# Side-chain swaps in a nanobody against CcmA

The target is the cell shape determination protein CcmA from Candidatus Glassbacteria.

Target sequence: MFNKKHRIVIDSINSVLGESTHLDGKLVFAGTMRIDGKVDGEIFSEKKSGVLNTLIIGEKASISGDIHADTVINSGQICGNIFAASRVAINDPGSLIGDVETAELTVEEGVIFNGKCIMLRQ

Starting nanobody, numbered sequentially along the chain: QVQLQESGGGLVQAGGSLRLSCAGSGRTSSISNRAWFRQAPGKEREFVSSIALEGGFEVYRDSVKGRFTIARDNAANAVYLQMNSLKPEDTAVYYCAARKSRSTDYYWGQGTQVTVSS

The predicted pose of the binder on its target:
């Protein structure tokens, strides 16, 4: 009744940072964003009524800095802290060096997670 | 380096409200996140809420969501916690905290006592 096993429907990707892209600075996004390139800096979500902010990080992506979103799905390398109101998933071959604040954390077998987790659900 | 000073604590009846303030000073340019924690007697310090200083993204412990609201004033280098519908279990010392980008360590204030009587 409450344990739905269907794949989550991703509406559309609003923004993409491509594999050949380097960003050095602050990135602010809204909606769903996919990152396949390199970011050296902070990633912030824009707070808008009714908008859920999802960051999808591809296998070849590298992020050095903190991330603020509702959901973060990581298959790449993150060195920084994640502040995610709803969920963090660390999927193979992803890695995270830093802390996580989230309501739900899933970590696939074989990934690297080196940091503390503060669970918002208690 | 970074100095935090809480104020606004006190004694309040259950169902009442309080607003906590946290003034920051010192080298605050690298601070990316501000937070509130609390510690009740005999318990470990626990997370209450945080806010990103850019974009204003807010995170709440589930037990306070809908009752507490975190806010920031970047020009005043201040963070606030509006606490409504207070319950006796909210009784604790409330600490303001700040974290630099990519750091896993917090800077801490001295704390302010909140006591909620039934």
């Amino acid at each position: 009744m409450f344990n739905k096993k269907h794949r989550i429907v991703i509406d559309s990707i609003n923004s993409v940072l491509g594999e050949s892209t380097h960003l050095d600075g602050k990135l602010v996004f809204a909606g769903t964003m996919r990152i396949d390139g390199k970011v050296d800096g902070e990633i912030f979500s824009e707070k808008k009524s009714g908008v859920l902010n999802t960051l999808i990080i591809g296998e070849k992506a590298s992020i050095s800095g903190d991330i603020h979103a509702d959901t973060v799905i990581n298959s790449g390398q993150i060195c920084g802290n994640i502040f995610a109101a709803s969920r963090v998933a660390i999927n193979d071959p992803g890695s995270l060096i830093g802390d996580v604040e989230t309501a739900e954390l899933t970590v696939e077998e074989g990934v690297i997670f080196n940091g503390k987790c503060i669970m918002l659900r208690q | 380096q970074v100095q935090l000073q809480e104020s606004g604590g006190g004694l309040v009846q259950a169902g009442g409200s309080l607003r906590l303030s946290c003034a920051g000073s010192g080298r605050t340019s690298s601070i990316s996140n501000r937070a509130w924690f609390r510690q009740a007697p005999g318990k470990e310090r626990e997370f209450v809420s945080s806010i990103a200083l850019e974009g204003g993204f807010e995170v709440y412990r589930d037990s306070v969501k809908g009752r507490f609201t975190i806010a920031r004033d970047n020009a005043a280098n201040a963070v606030y916690l509006q606490m409504n519908s207070l319950k006796p279990e909210d009784t604790a010392v409330y600490y303001c905290a700040a974290r630099k980008s990519r750091s896993t360590d917090y800077y801490w204030g001295q704390g302010t006592q909140v006591t909620v009587s039934s």

The structures and binding effects reported here come from prediction, not measurement.

## 1. I31S/N33T/S103G

For I31S/N33T/S103G, the prediction is much weaker binding, with no reliable pose. In the starting design, the first baseline, CDR1 Ile31 has no stable contact, Asn33 rests on target Phe83, and the backbone of CDR3 Ser103 hydrogen-bonds to target Asn81. Glycine could loosen that backbone, but no swap is tested alone.

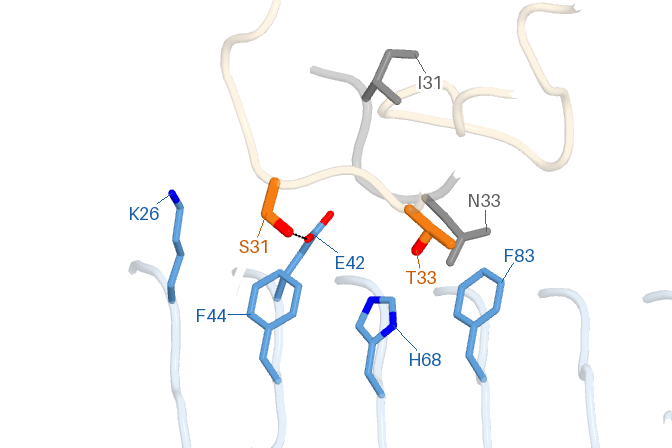
N33T and I31S near target His68 and Phe83, with old side chains gray, new ones orange and target residues blue. These views use one predicted model apiece and draw its polar contacts as dashes; the discussion ignores those that don't recur across predictions.

## 2. N33T/G55I/R102D

Applied to the baseline, N33T/G55I/R102D strongly disfavors predicted binding and yields no dependable pose. CDR2 Gly55 only grazes the target, whereas CDR3 Arg102 forms a salt bridge with target Asp40 and hydrogen bonds with Ser64 and Asp66. Aspartate plausibly suits this acidic patch poorly, although N33T, shared with step 1, is also suspect.

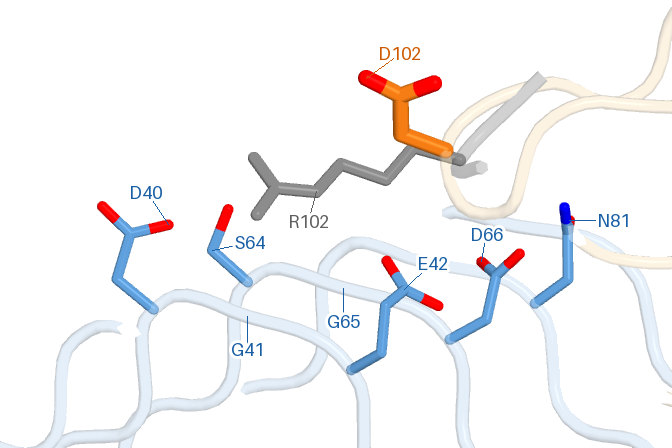
R102D near target Asp40, Ser64 and Asp66, with the variant overlaid on the earlier pose.

## 3. F57Y/R99L

F57Y/R99L leaves the modelled hold on the target much looser, and the binder's placement uncertain. In the baseline, CDR2 Phe57 lies against target His68, Ala69, Asp70 and Ala85, while CDR3 Arg99 pairs with target Asp99. Leucine cannot form that salt bridge, a possible cause of the loss.

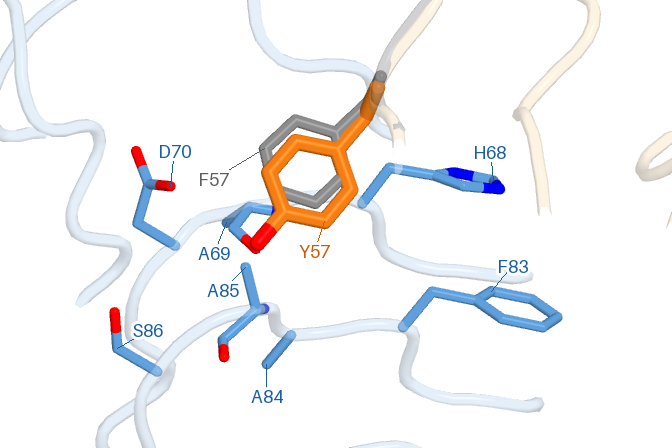
F57Y near target His68, Ala69 and Asp70, with the variant overlaid on the earlier pose.

## 4. R34M/S101P/D105Y

The predicted verdict on R34M/S101P/D105Y is a gain, and this variant becomes the baseline. In CDR3, Pro101 packs against target Glu42, to which serine was hydrogen-bonded. Neither CDR1 position 34 nor CDR3 position 105 makes a lasting contact before or after, and binder Phe57 loses target Ala85. Proline may stiffen the loop, but the contacts do not explain the gain.

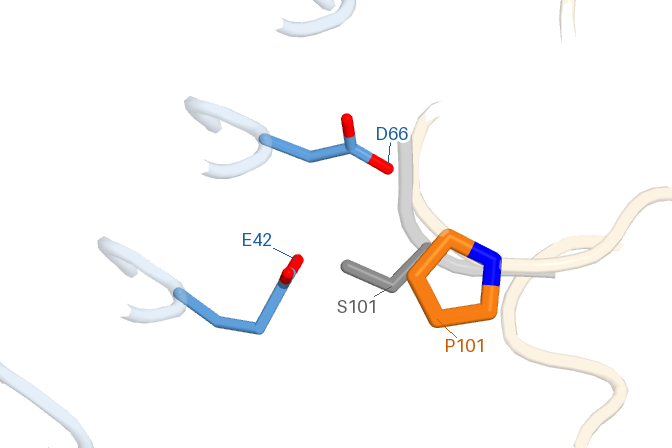
S101P beside target Glu42 and Asp66.

## 5. A52Y/V59H

Once A52Y/V59H is made, the binder is expected to grip far more loosely than the baseline, and no credible pose emerges. In CDR2, Ala52 sits against target His68 and Val59 against target Leu120. Larger, more polar rings may fit these close contacts badly.

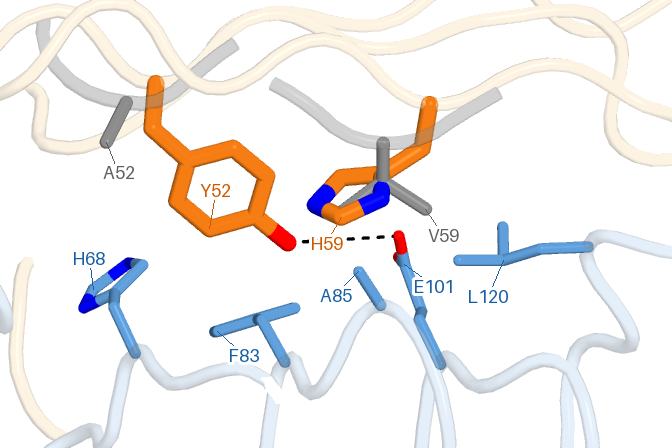
A52Y and V59H near target His68 and Leu120.

## 6. P101S/S103P

In the model, P101S/S103P appears to compromise binding severely, leaving the pose unresolved. Binder Pro101, which lies against target Glu42, reverts to serine. Proline at 103 removes the backbone NH and restricts CDR3 where it bonds to target Asn81, which could disrupt that link.

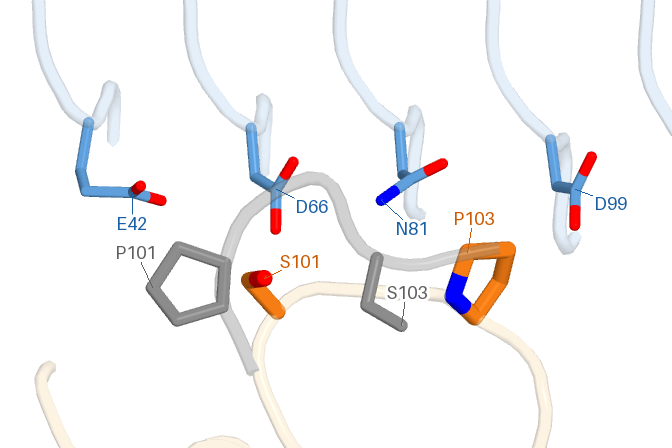
P101S and S103P near target Glu42 and Asn81.

## 7. N33H/P101S

For N33H/P101S, the prediction is enhanced binding, and both swaps carry forward. Binder His33 keeps the contact with target Phe83, reaches Asp66 and hydrogen-bonds to His68, consistent with a ring that can both pack and bond. Binder Ser101 recovers its hydrogen bond to target Glu42. This step does not separate their effects.

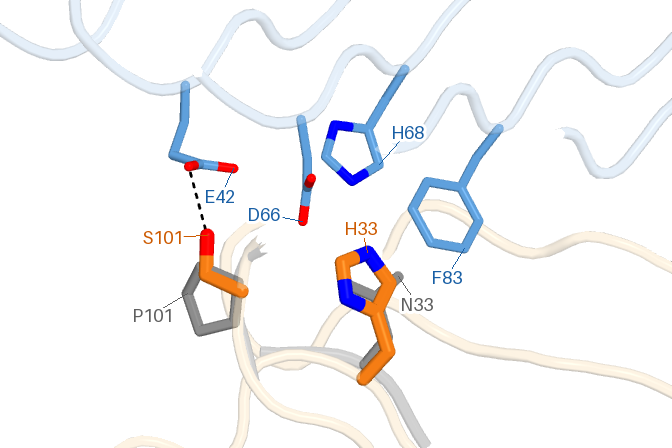
N33H and P101S among target Glu42, Asp66, His68 and Phe83.

## 8. F57L/S103N

Applied to the baseline, F57L/S103N heavily disfavors computed binding. Binder Leu57 retains target His68 and Ala69 but loses Phe83, while Asn103 keeps the backbone bond to target Asn81. Binder Ser32 and Ala52 gain packing around target Phe44. However, framework Phe47 loses target Glu101 and Ile118, and CDR2 Ser50 loses its hydrogen bond to Glu101, suggesting that this side of the interface matters more.

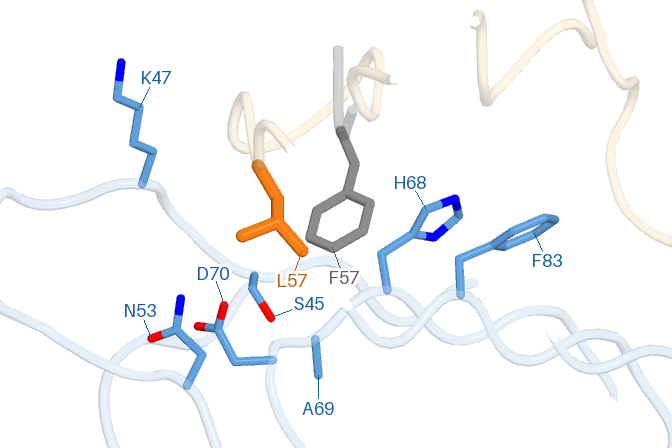
F57L near target His68, Ala69 and Phe83.

## 9. S101P

S101P leaves the predicted hold tighter and enters the baseline. The binder gives up serine's hydrogen bond to target Glu42, and proline only brushes Glu42 and Asp66, so any benefit may lie in loop shape. The design now differs from that of step 4 only by His33, which supports crediting histidine in step 7.

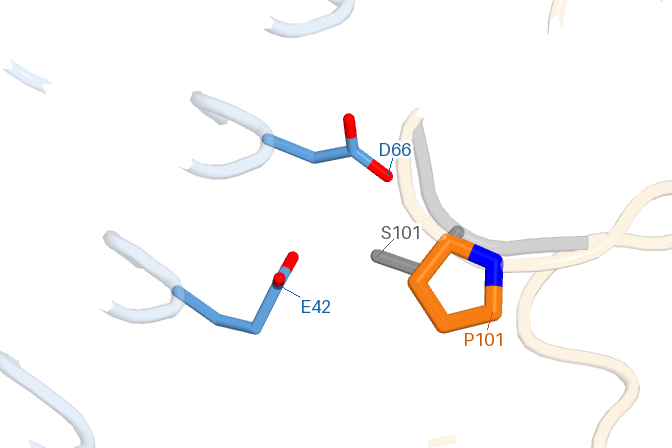
S101P next to target Glu42 and Asp66.

## 10. S50N/S103K/T104D

The computed verdict on S50N/S103K/T104D is a large loss. Binder Asn50 keeps the hydrogen bond to target Glu101 and adds contact with Phe83. In CDR3, the backbone bonds to target Asn81 and Lys116 persist, but Asp104 loses threonine's packing on target Asp99, perhaps through charge repulsion. Binder Phe47 and Asp62 also lose packing on target Glu101 and Leu120, respectively, and new contacts with target Lys47 and Gln122 do not compensate.

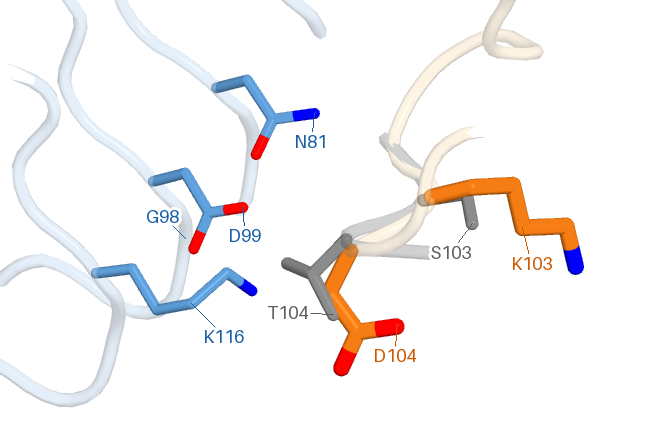
T104D and S103K near target Asn81, Asp99 and Lys116.

## 11. A52D/S103N

With A52D/S103N made, the modelled grip is far looser than the baseline's. Binder Asp52 packs against target Phe44 and His68, where alanine only skimmed His68, and Asn103 retains the bond to target Asn81. Despite added contacts from binder Phe57 and Glu58, Phe47 and Ser50 suffer the same losses as in step 8. The shared S103N is a possible cause, though it is never isolated.

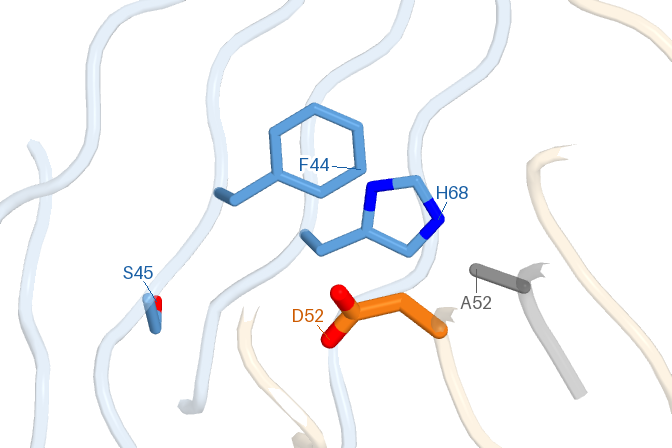
A52D beside target Phe44 and His68.

## 12. F57Y/R102D

By prediction, F57Y/R102D appears to compromise binding. Binder Tyr57 preserves the ring's packing and adds hydrogen bonds to target Ala69, Asp70 and Ala85. Binder Asp102 keeps the backbone bond to target Asp66, but forfeits arginine's links to Asp40 and Ser64 and brings negative charge close to Glu42 and Asp66. That repulsion probably outweighs anything the hydroxyl offers.

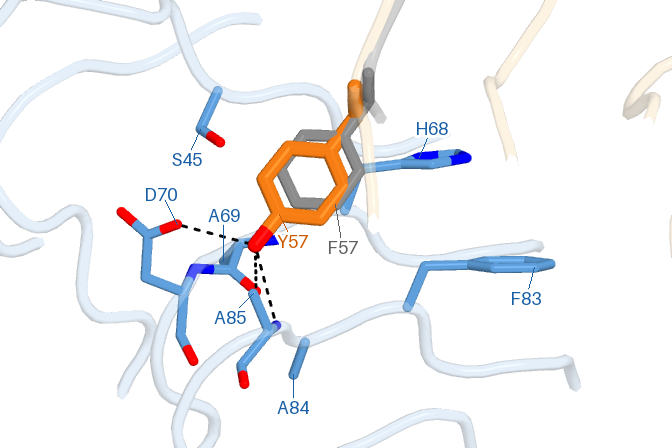
F57Y near target Ala69, Asp70 and Ala85.

## 13. H33N/Y106H

For H33N/Y106H, the prediction is improved binding, making this the new baseline. Like histidine, binder Asn33 hydrogen-bonds to target His68 and rests on Phe83. CDR3 His106 drops tyrosine's hydrogen bond to target Glu101 and finds no stable partner. Only Y106H distinguishes this design from that of step 4, so it appears helpful, although its own contacts do not show why.

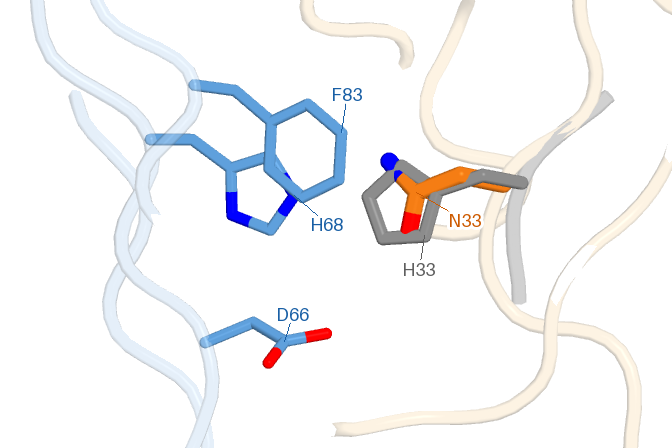
H33N near target Asp66, His68 and Phe83.

## 14. N33D/E54Q/P101D

Applied to the baseline, N33D/E54Q/P101D sharply disfavors predicted binding, and no trustworthy pose results. Glutamine removes the charge that pairs CDR2 Glu54 with target Lys26. The binder's new aspartates fall at positions near target Asp66 and, for 101, Glu42. A lost attraction and added repulsion could both contribute.

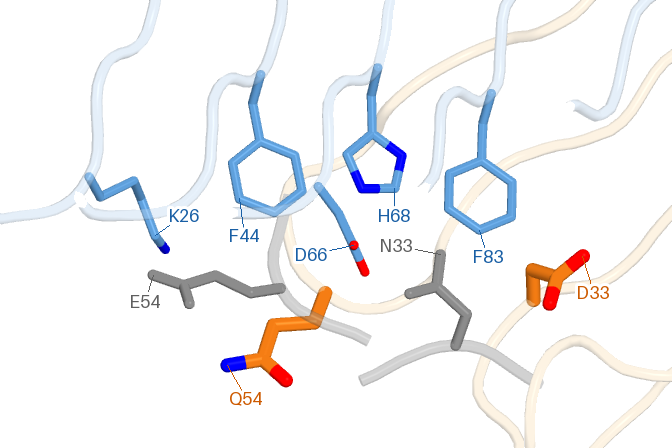
E54Q and N33D near target Lys26, His68 and Phe83.

## 15. S103L

S103L leaves the predicted hold about as it was, and the baseline keeps serine. Binder Leu103 makes the same bond to target Asn81. Because that bond uses the backbone, it can evidently survive a larger, nonpolar side chain.

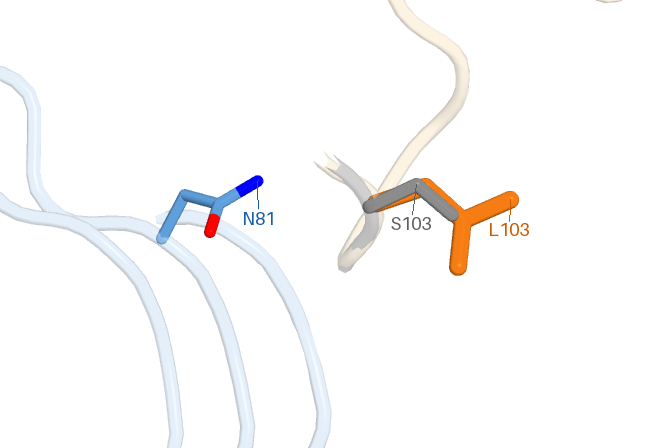
S103L beside target Asn81.

## 16. N33G/S103E/T104S

The modelled verdict on N33G/S103E/T104S is roughly neutral, so the baseline stands. Binder Gly33 gives up target His68 and Phe83, Glu103 keeps the backbone bond to target Asn81, and Ser104 preserves threonine's hydrogen bond to target Asp99. Binder Arg99 switches its salt bridging from target Asp99 and Glu101 to Asp66. The contacts of Asn33 thus seem dispensable in this combination.

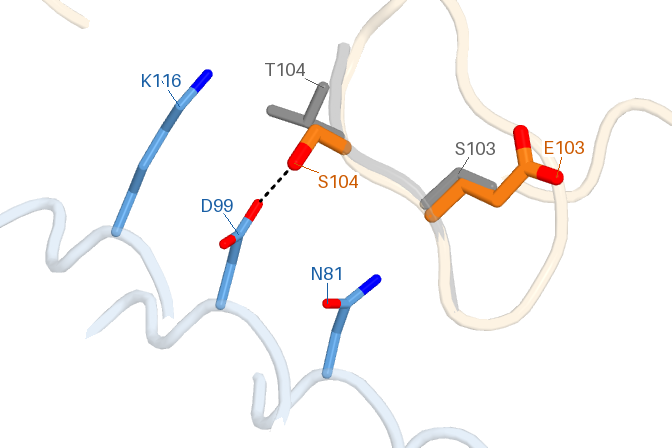
T104S and S103E near target Asn81, Asp99 and Lys116.

## 17. P101S

Once P101S is made, the binder is expected to grip about as tightly as the baseline, which retains proline. Binder Ser101 again hydrogen-bonds to target Glu42, replacing a glancing contact. Proline's advantage in step 9 therefore seems to depend on the surrounding sequence.

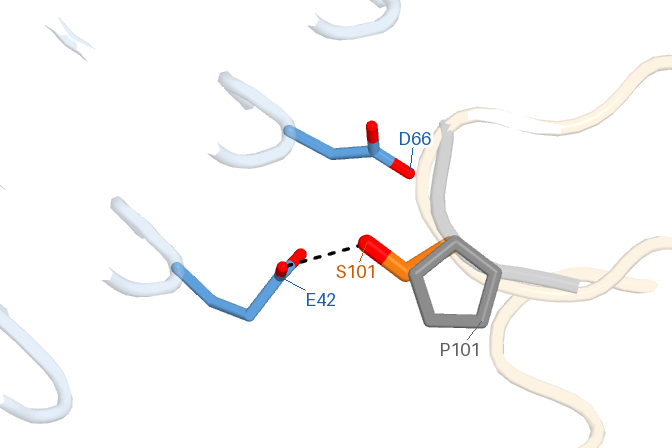
P101S next to target Glu42 and Asp66.

## 18. R99M

In the model, R99M appears to weaken binding greatly. Binder Arg99 packs on target Phe83 and forms salt bridges with Asp99 and Glu101, whereas methionine holds no steady contact. The pose shifts, and binder Arg102 and Thr104 lose their hydrogen bonds to target Ser64 and Asp99, respectively. This lone swap suggests that arginine's charge anchors CDR3, consistent with step 3.

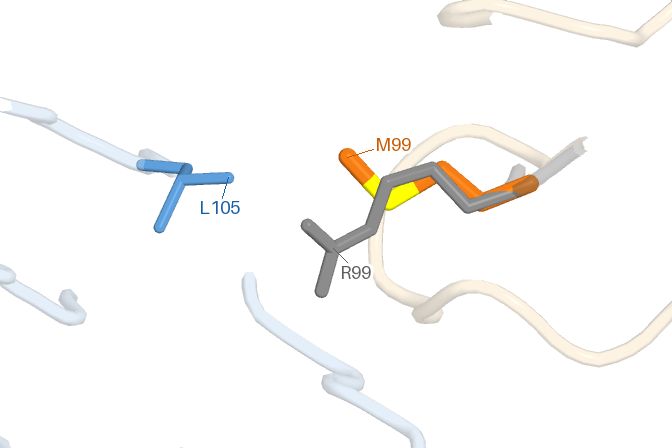
R99M with target Leu105, the old binder overlaid on the new pose.

## 19. N33F/E54R/F57W

For N33F/E54R/F57W, the prediction is much reduced binding, without a convincing pose. Binder Arg54 would place positive charge by target Lys26, in place of a salt bridge. Larger rings at binder positions 33 and 57 could also crowd target His68 and Phe83, but the causes cannot be separated.

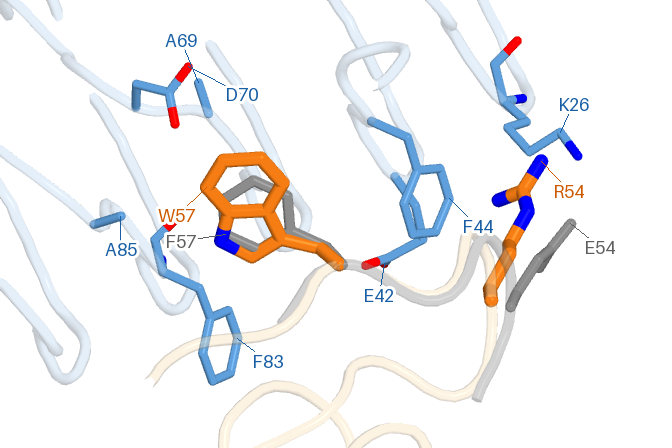
F57W and E54R near target Lys26, Phe44 and Phe83, with the variant overlaid on the earlier pose.

## Final design and target preferences

The best design is that of step 13, carrying R34M/S101P/D105Y/Y106H. It is predicted to bind far better than the start, with a confidently modelled interface.

Final sequence: QVQLQESGGGLVQAGGSLRLSCAGSGRTSSISNMAWFRQAPGKEREFVSSIALEGGFEVYRDSVKGRFTIARDNAANAVYLQMNSLKPEDTAVYYCAARKPRSTYHYWGQGTQVTVSS

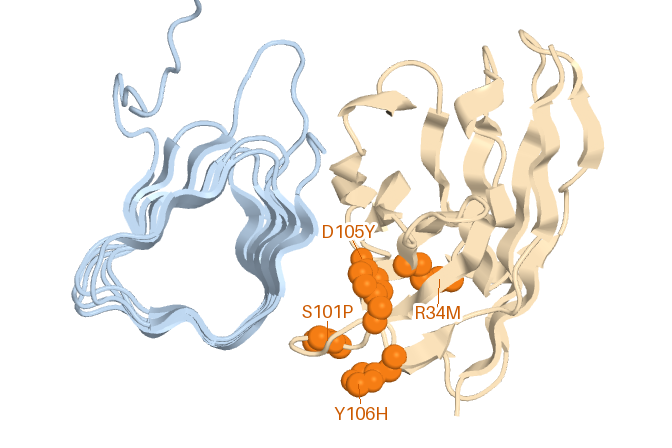
The final complex, with the target pale blue, the binder pale orange and side chains that differ from the start as orange spheres.

The predictions favor a CDR3 that complements the target's acidic surface. The clearest requirement is binder Arg99, facing target Asp99 and Glu101. Binder Arg102 also appears preferred, near target Ser64 and Asp66. The binder's backbone at 103 bonds to target Asn81, a small hydroxyl side chain at 104 suits target Asp99, and Tyr105 ends up packing on and hydrogen-bonding to target Glu101. Proline or serine serves at binder position 101, and histidine is favored over tyrosine at 106.

Elsewhere, the favored designs keep binder Glu54 against target Lys26, aromatic Phe57 and either asparagine or histidine at 33 against target His68 and Phe83, and Ser50 bonded to target Glu101. Nonpolar binder Phe37, Phe47 and Val59 cover target Ile118 and Leu120, with framework Arg61 and Asp62 holding the target's C-terminal end.

The predictions argue most directly against removing the charge of binder Arg99. On evidence from combined swaps only, they also disfavor aspartate at binder positions 101, 102 and 104, loss of the acid at 54, larger residues at 52, and glycine, proline, asparagine or lysine at 103. Extra contacts alone are a poor guide, since several variants that gain them are predicted to bind more weakly.